# A nanobody against a PadR family regulator

The target was a transcriptional regulator of the PadR family from Acidobacteriota, possibly a single domain of the protein.

Target sequence: MEPLSEAVLFILLSLAEQPRHGYSILKDVEEMSAGRVLLSTGTLYGALRRLLEDRWIERVKQQDTTRGKVAYRLTGSGLTRVQHEMERMKHITRLARVRVAAKEA

Starting nanobody: DVQLVESGGGLVQPGGSLRLSCAYSGSVSSIIFMDWYRQAPGKERELVAGIFRLSSNYADSTNYADSVKGRFTISRDSAKNTVYLQMNSLKPEDTAVYYCNAIVFLRGLDYEYWGQGTQVTVSS

Backbone model:
């Protein structure tokens, strides 16, 4: 399984906290990444489309109307994918600490 | 504000073809996604095909449900403000009401719009 891009990981983490509309995701990703990840509208919605296709996120409607506000929400499959990425990162971090500590000695 | 009007549905024999049209109007530059969905009797509405372009500088990106790949083609004619679904090699399981859907980014918010639907029936 290929690693998630940094942008995709932050998008999924933003939606793990709560459902959000597109603009809210942009702002939250910028904040979580301390300004390192700044998404254009095009990049955001391209990523959201792919995450919807993979069923890792889903749309949530505020009202049952023809013209209704939508937000995006992490699915159970999406959460599982994030958790898998977290375990990969934990492993890498553990190895890095061992190797860096050896160098400092 | 966006309005969507589907047309082109009808009765067709197995193996035949139809072209669905979705005419869109209103704040057309705010449309992010345009998709075709379908709903067969007793089943949930499912995505059939989607088309994505945020600006005229990008080539359209398209995606398809596995069940229609190679048979259906989504396209857009920006001069006519219309999205098409060309359906070839139709099968009885393609029988459904087909809906046009748009996601619009307007004034910082995301909005979803649906057309009224058009019936496609594939029957001997």
């Amino acid at each position: 399984m290929e690693p998630l891009s940094e942008a995709v990981l932050f998008i999924l983490l933003s939606l793990a906290e709560q459902p959000r509309h597109g603009y809210s995701i942009l702002k939250d990703v910028e904040e979580m990444s301390a300004g390192r990840v700044l998404l254009s509208t095009g990049t955001l919605y391209g990523a959201l489309r792919r995450l919807l296709e993979d069923r890792w996120i889903e749309r949530v409607k505020q009202q049952d109307t023809t013209r209704g506000k939508v937000a995006y929400r992490l699915t159970g499959s999406g959460l599982t994918r994030v958790q898998h990425e977290m375990e990969r990162m934990k492993h890498i971090t553990r190895l890095a600490r061992v190797r860096v500590a050896a160098k400092e000695a | 504000d966006v309005q969507l009007v589907e047309s082109g549905g009808g009765l067709v024999q197995p193996g035949g073809s139809l072209r669905l049209s979705c005419a869109y109007s209103g704040s057309v530059s705010s449309i992010i996604f345009m998709d075709w969905y379908r709903q067969a009797p007793g089943k949930e509405r499912e995505l059939v095909a989607g088309i994505f372009r945020l600006s005229s500088n990008y080539a359209d990106s398209t995606n398809y449900a596995d069940s229609v790949k190679g048979r259906f083609t989504i396209s857009r004619d920006s001069a006519k403000n219309t999205v098409y679904l060309q359906m070839n090699s139709l099968k009885p399981e393609d029988t459904a009401v087909y809906y046009c859907n748009a996601i619009v980014f307007l004034r910082g918010l995301d909005y979803e719009y649906w057309g009224q639907g058009t019936q496609v029936t594939v029957s001997s």

The site spanned helices bearing Tyr23, Gly42, Tyr45, Gly46 and Arg49, strands bearing Arg59, Val70 and Tyr72, and loop residues including His21, Gly68 and Lys69. Numbering runs sequentially along each chain, without an antibody scheme. Structures and outcomes alike were computed, and none was confirmed by experiment.

Every swap was made in the nanobody, and each design was compared with the current lead, initially the starting sequence.

## 1. S56T + L106A + R107H + L109G

Ser56 in CDR2 and Arg107 in CDR3 had no lasting target contact. Also in CDR3, Leu106 grazed the target's Arg67, and Leu109 lay against His21 and Lys69.

The design ranked better and became the current lead. His107 packed against the target's Tyr23, and the backbone of binder Gly108 gained a hydrogen bond to Lys69. Ala106 and Gly109 made only light contact, and Thr56 no steady contact. A less bulky CDR3 may have settled more easily, though no swap could be credited alone.

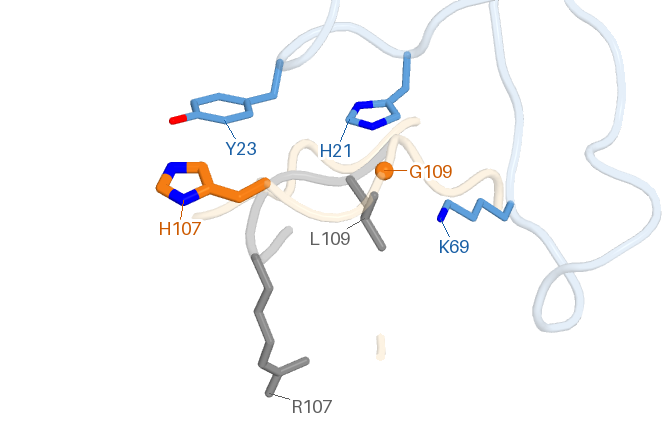
L109G and R107H near target His21, Tyr23 and Lys69, with old side chains gray, new ones orange and target residues blue. In every panel, a dashed line is a polar contact in that particular model; only those that persist from model to model count as bonds in the text.

## 2. F52Y

Phe52 in CDR2 rested on the target's Gly42, Tyr45 and Gly46.

With tyrosine there, the design ranked worse. The ring now met Gly46 and Arg49, leaving Gly42 and Tyr45. Glycines leave a helix surface flat and exposed, and the added hydroxyl may have fitted awkwardly against it.

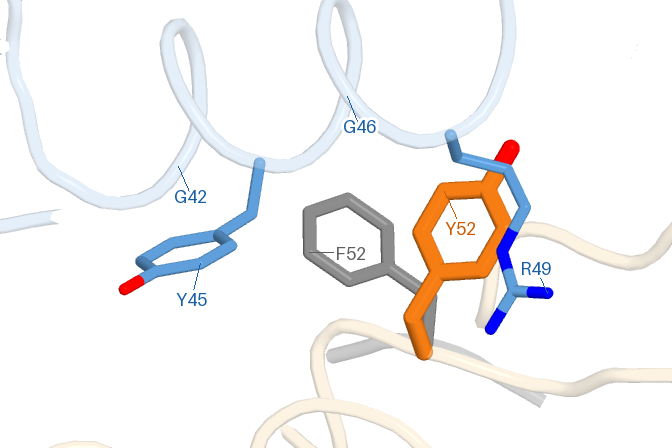
F52Y beside target Gly42, Tyr45, Gly46 and Arg49.

## 3. F33Y + I103R + G108D + Y111L

Phe33 in CDR1 packed against the target's Tyr45 and Arg49. In CDR3, Ile103 leaned on Arg59, while Gly108 and Tyr111 engaged Lys69 through backbone and packing, respectively.

This combination ranked far worse and yielded no reliable pose. Arg103 could have been repelled by the target's Arg59, but the other swaps may have contributed.

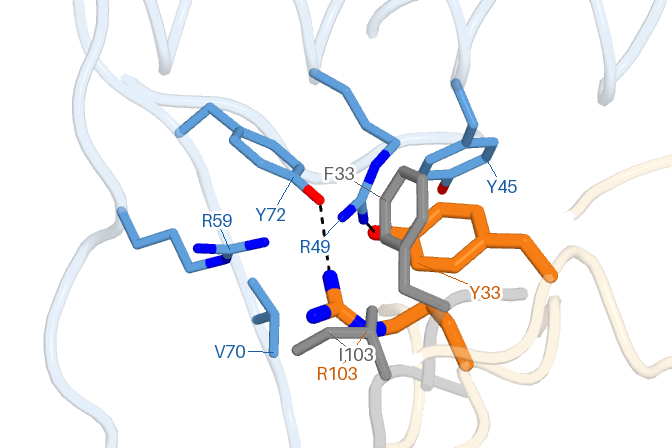
F33Y and I103R with target Tyr45, Arg49 and Arg59.

## 4. D35Q

Asp35 in CDR1 formed a salt bridge with the target's Arg49.

This swap alone ranked far worse, leaving the nanobody's placement uncertain. Glutamine is longer and neutral, so the position probably favored a short acid facing the target's arginines.

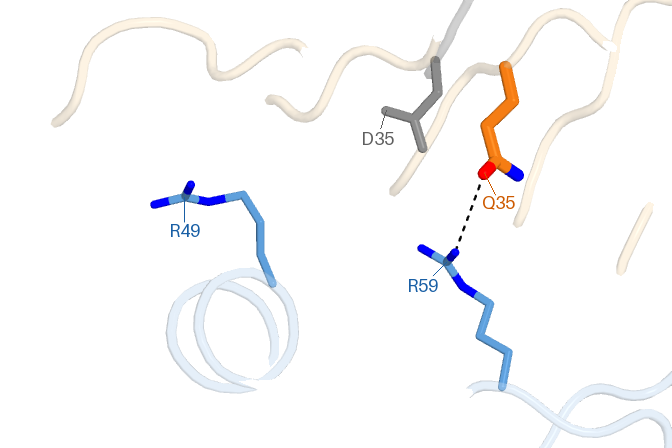
D35Q near target Arg49 and Arg59.

## 5. F33R + G109V

Binder Phe33 sat against the target's Tyr45 and Arg49, while Gly109 only brushed His21 and Lys69.

The pair ranked far worse, and no dependable complex emerged. Arg33 would have brought positive charge beside Arg49, and branched Val109 might have constrained CDR3; either could have been responsible.

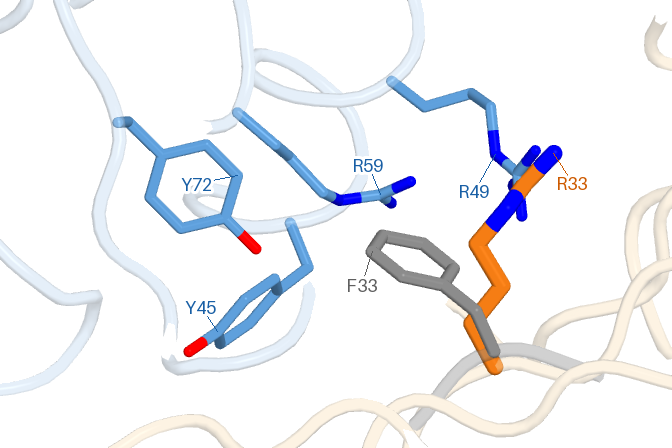
F33R laid onto the earlier design's pose, with target Tyr45, Arg49 and Arg59.

## 6. F33Y + D35N + D110G + Y111K

Binder Phe33 and Asp35 both met the target's Arg49, and Tyr111 met Lys69. Asp110 in CDR3 packed against His21 and Tyr45 and hydrogen-bonded to Tyr45, Tyr72 and the Gly22 backbone, while its own backbone paired with Val70.

The result ranked far worse, without a trustworthy pose. Removing acids and adding a lysine plausibly clashed with this basic surface, although the individual effects were inseparable.

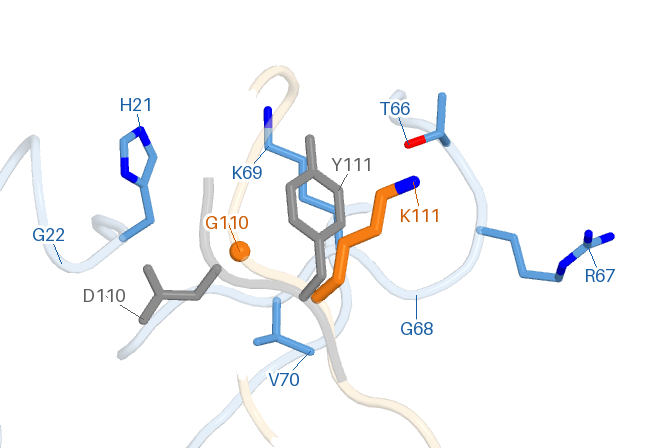
D110G and Y111K laid onto the earlier design's pose, with target His21, Gly22, Lys69 and Val70.

## 7. F33Q + L54V + D110K + E112D

Binder Phe33 covered the target's Tyr45 and Arg49, and Leu54 in CDR2 touched Thr41. Asp110 held its hydrogen-bond network, and Glu112 paired backbone to backbone with Gly68.

Ranking far worse, the design had no settled placement. Lysine's amine cannot accept hydrogen bonds as a carboxylate does, making D110K a suspect, along with the loss of the Phe33 ring.

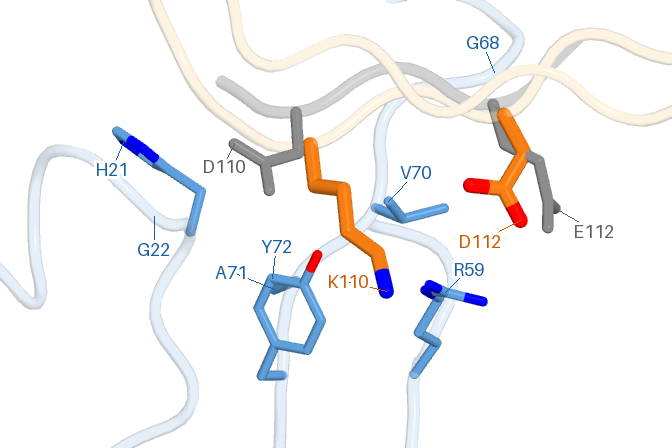
D110K and E112D laid onto the earlier design's pose, with target Gly22, Gly68, Val70 and Tyr72.

## 8. G50A + F52M + F105L + A106P

In CDR2, Gly50 skimmed the target's Arg49, and Phe52 lay along Gly42, Tyr45 and Gly46. In CDR3, Phe105 packed against Tyr23 and Tyr45, with Ala106 lightly touching His21 and Tyr23.

These swaps ranked far worse and left the binding mode unresolved. Lost aromatic packing or a proline-stiffened CDR3 could have explained it.

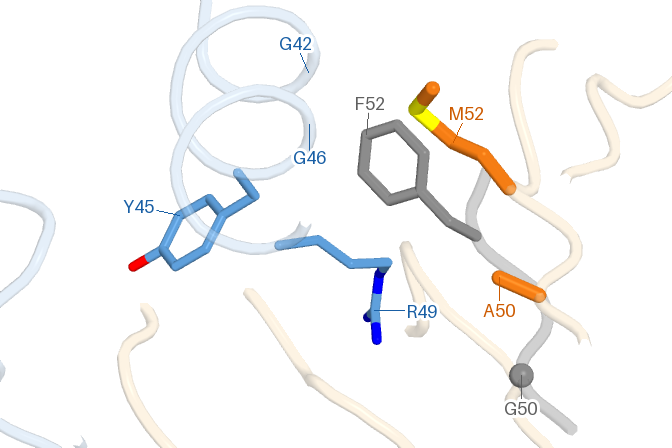
F52M and G50A near target Gly42, Tyr45, Gly46 and Arg49.

## 9. D110F

Binder Asp110 hydrogen-bonded to the target's Gly22 backbone, Tyr45 and Tyr72.

Phenylalanine ranked far worse, with no credible pose. This isolated swap suggested that the pocket, despite its aromatic neighbors, needed a compact hydrogen-bond acceptor and could not use a bulky nonpolar ring.

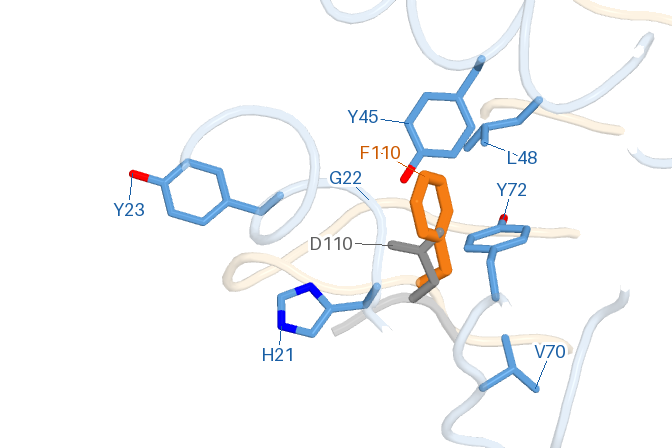
D110F laid onto the earlier design's pose, with target Gly22, Tyr45 and Tyr72.

## 10. R53M

Arg53 in CDR2 had no persistent contact with the target.

The design ranked better, and Met53 was carried forward in the current lead. Methionine also stayed clear of the target. Elsewhere, the backbone of binder Asp60 gained a hydrogen bond to Arg49, and Asp110 packed against Tyr72. Binder Asp35 lost its salt bridge to Arg49, and Asn63 its hydrogen bond to Glu53.

These shifts did not clearly explain the gain, though shedding positive charge may have helped near a basic site. They also suggested that the value of Asp35 went beyond one particular salt bridge.

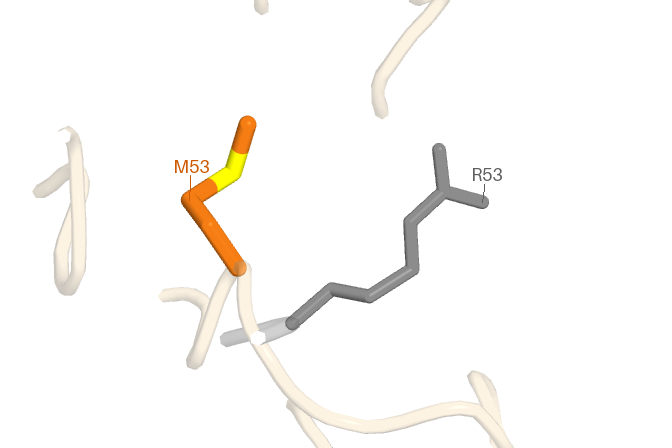
R53M, with no target residue close enough to be drawn.

## 11. F52I + G108A

Binder Phe52 now spanned the target's Gly42, Tyr45, Gly46 and Arg49, and the Gly108 backbone hydrogen-bonded to Lys69.

Together the swaps ranked better, and both entered the current lead. Ile52 packed only against Arg49, while Ala108 kept the backbone bond. The salt bridge from binder Asp35 to Arg49 returned, and the Asp60 bond disappeared. Isoleucine may have left Arg49 better placed, or alanine may have steadied CDR3; neither was tried alone.

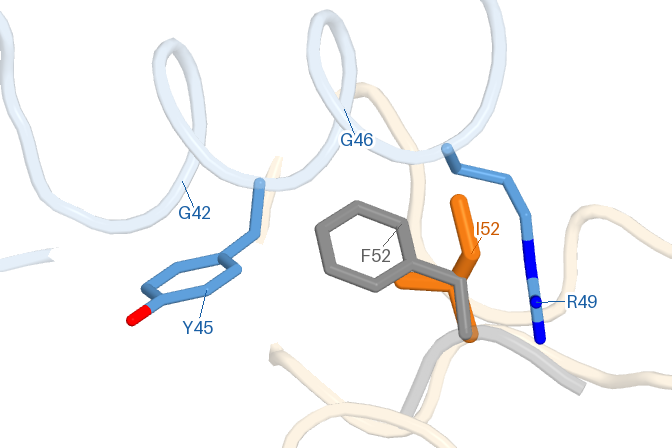
F52I with target Gly42, Tyr45, Gly46 and Arg49.

## 12. G50Y + Y58D + G109L + Y111H

Binder Gly50 grazed the target's Arg49, and Tyr58 in CDR2 rested on Gly46. Gly109 lay lightly by His21 and Lys69, and Tyr111 packed against Lys69.

The design ranked far worse and adopted a different pose. Tyr50 met the target's Arg59, Asp58 formed a salt bridge with Arg55, Leu109 brushed Tyr23 and Tyr45, and His111 had no stable partner. Added bulk at positions 50 and 109 may have displaced the nanobody.

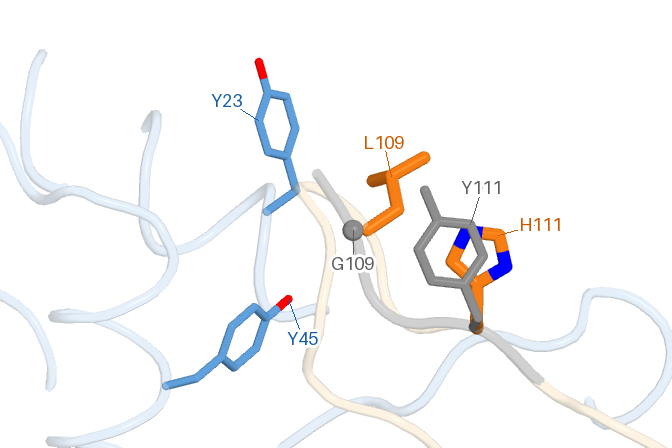
Y111H and G109L near target Tyr23 and Tyr45, with the old binder laid onto the new pose.

## 13. F33V

The ring of binder Phe33 packed against the target's Tyr45 and Arg49.

Valine ranked far worse, and the complex could not be placed with confidence. Hydrophobicity alone seemed insufficient: a broad ring can reach across a tyrosine and an arginine where a short branched side chain cannot.

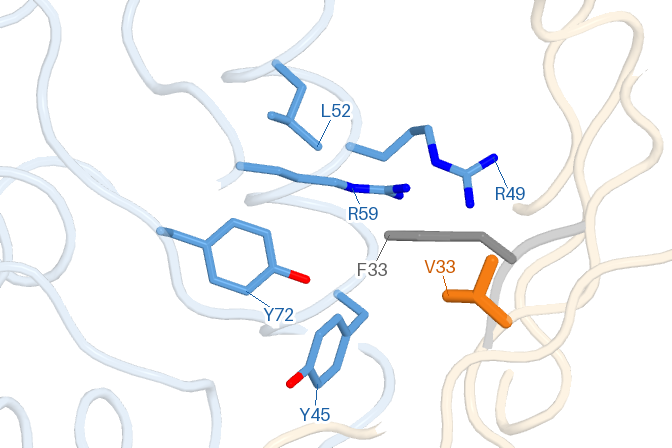
F33V beside target Tyr45 and Arg49.

## 14. L54I + F105L + G109N + Y111R

Binder Leu54 touched the target's Gly42, and Phe105 bridged Tyr23 and Tyr45. Gly109 was in slight contact with His21 and Lys69, and Tyr111 lay along Lys69.

This set ranked far worse. Ile54 moved to Thr41, Leu105 retained only Tyr23, Asn109 packed against Lys69, and Arg111 merely skimmed Gly68 through Val70. Binder His107 lost Tyr23, Ala108 lost its bond to Lys69, and Asp110 its bond to Gly22. The swaps apparently unseated much of CDR3.

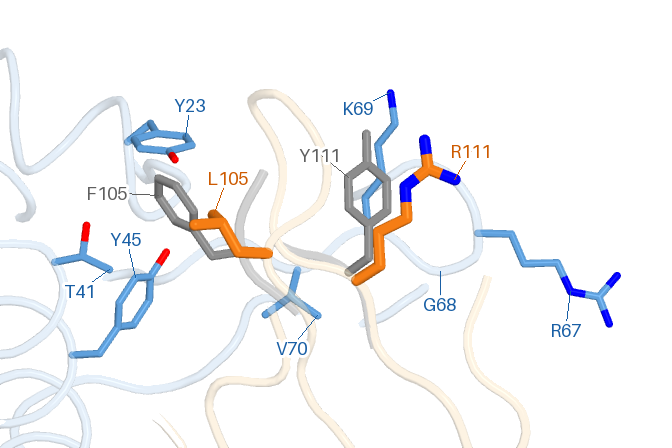
Y111R and F105L with target Tyr23, Tyr45, Gly68, Lys69 and Val70.

## 15. Y58F + Y111L

Binder Tyr58 rested on the target's Gly46, and Tyr111 on Lys69.

Replacing both tyrosines ranked far worse. Phe58 made no lasting contact. Leu111 still met Lys69, but neighboring Asp110 lost its Gly22 hydrogen bond and its packing against Tyr72. One or both tyrosines may have helped hold Asp110 in position indirectly.

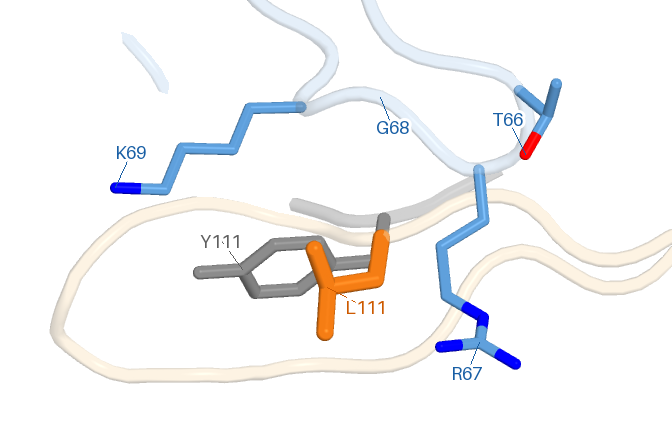
Y111L near target Arg67, Gly68 and Lys69.

## 16. I52Y + Y58S

Binder Ile52 packed against the target's Arg49, and Tyr58 against Gly46.

The design ranked worse. Tyr52 hydrogen-bonded to the Gly42 and Gly46 backbones and packed against Tyr45, Gly46 and Arg49, while Ser58 lost touch with the target. The richer contacts may not have offset the missing Tyr58 ring, or tyrosine may again have suited position 52 poorly, as in design 2.

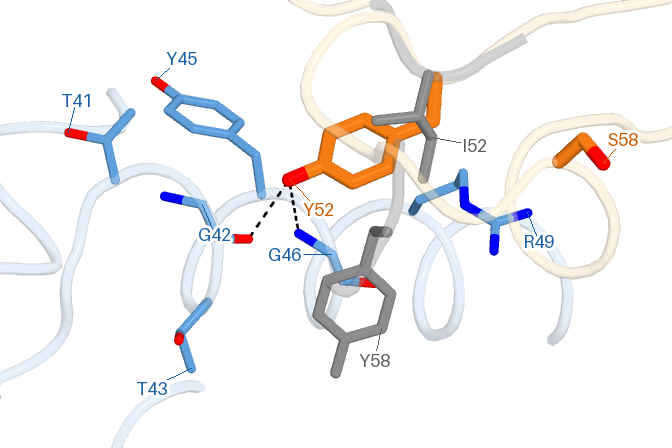
I52Y and Y58S with target Gly42, Tyr45, Gly46 and Arg49.

## The best design

Design 11 was the best overall, ranking far better than the start, with a confidently predicted interface. It carried F52I + R53M + S56T + L106A + R107H + G108A + L109G.

Final nanobody: DVQLVESGGGLVQPGGSLRLSCAYSGSVSSIIFMDWYRQAPGKERELVAGIIMLSTNYADSTNYADSVKGRFTISRDSAKNTVYLQMNSLKPEDTAVYYCNAIVFAHAGDYEYWGQGTQVTVSS

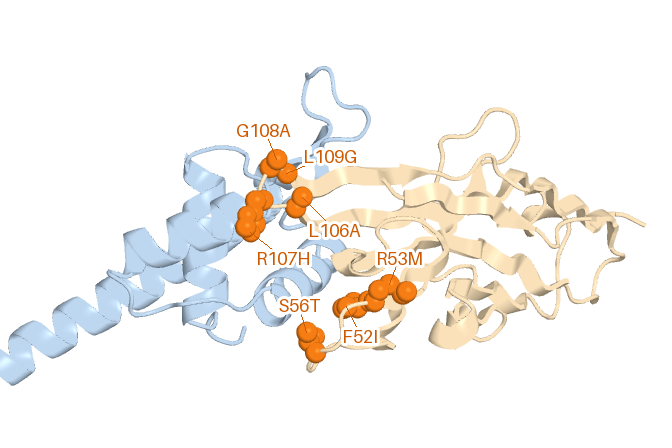
The whole final complex, with the target pale blue, the binder pale orange and side chains that differ from the start as orange spheres.

## What this target wants from a binder

The predictions favored three binder residues most clearly, each tested by a single swap: aromatic Phe33 against the target's Tyr45 and Arg49, short acidic Asp35 facing Arg49 and Arg59, and Asp110 accepting hydrogen bonds from Gly22, Tyr45 and Tyr72.

On evidence from combined swaps, they also favored rings on the binder at Phe105 and His107 against Tyr23, Tyr58 over Gly46, and Tyr111 along Lys69. Small residues at 106, 108 and 109 accompanied a CDR3 whose backbone bonded to the target's Gly68, Lys69 and Val70. Position 52 did best with nonpolar isoleucine, alongside Ala108.

The predictions argued against tyrosine at 52, shrinking Phe33, and replacing either key aspartate. More tentatively, they disfavored bulk at 50 and 109 and added positive charge facing the target's arginines and Lys69.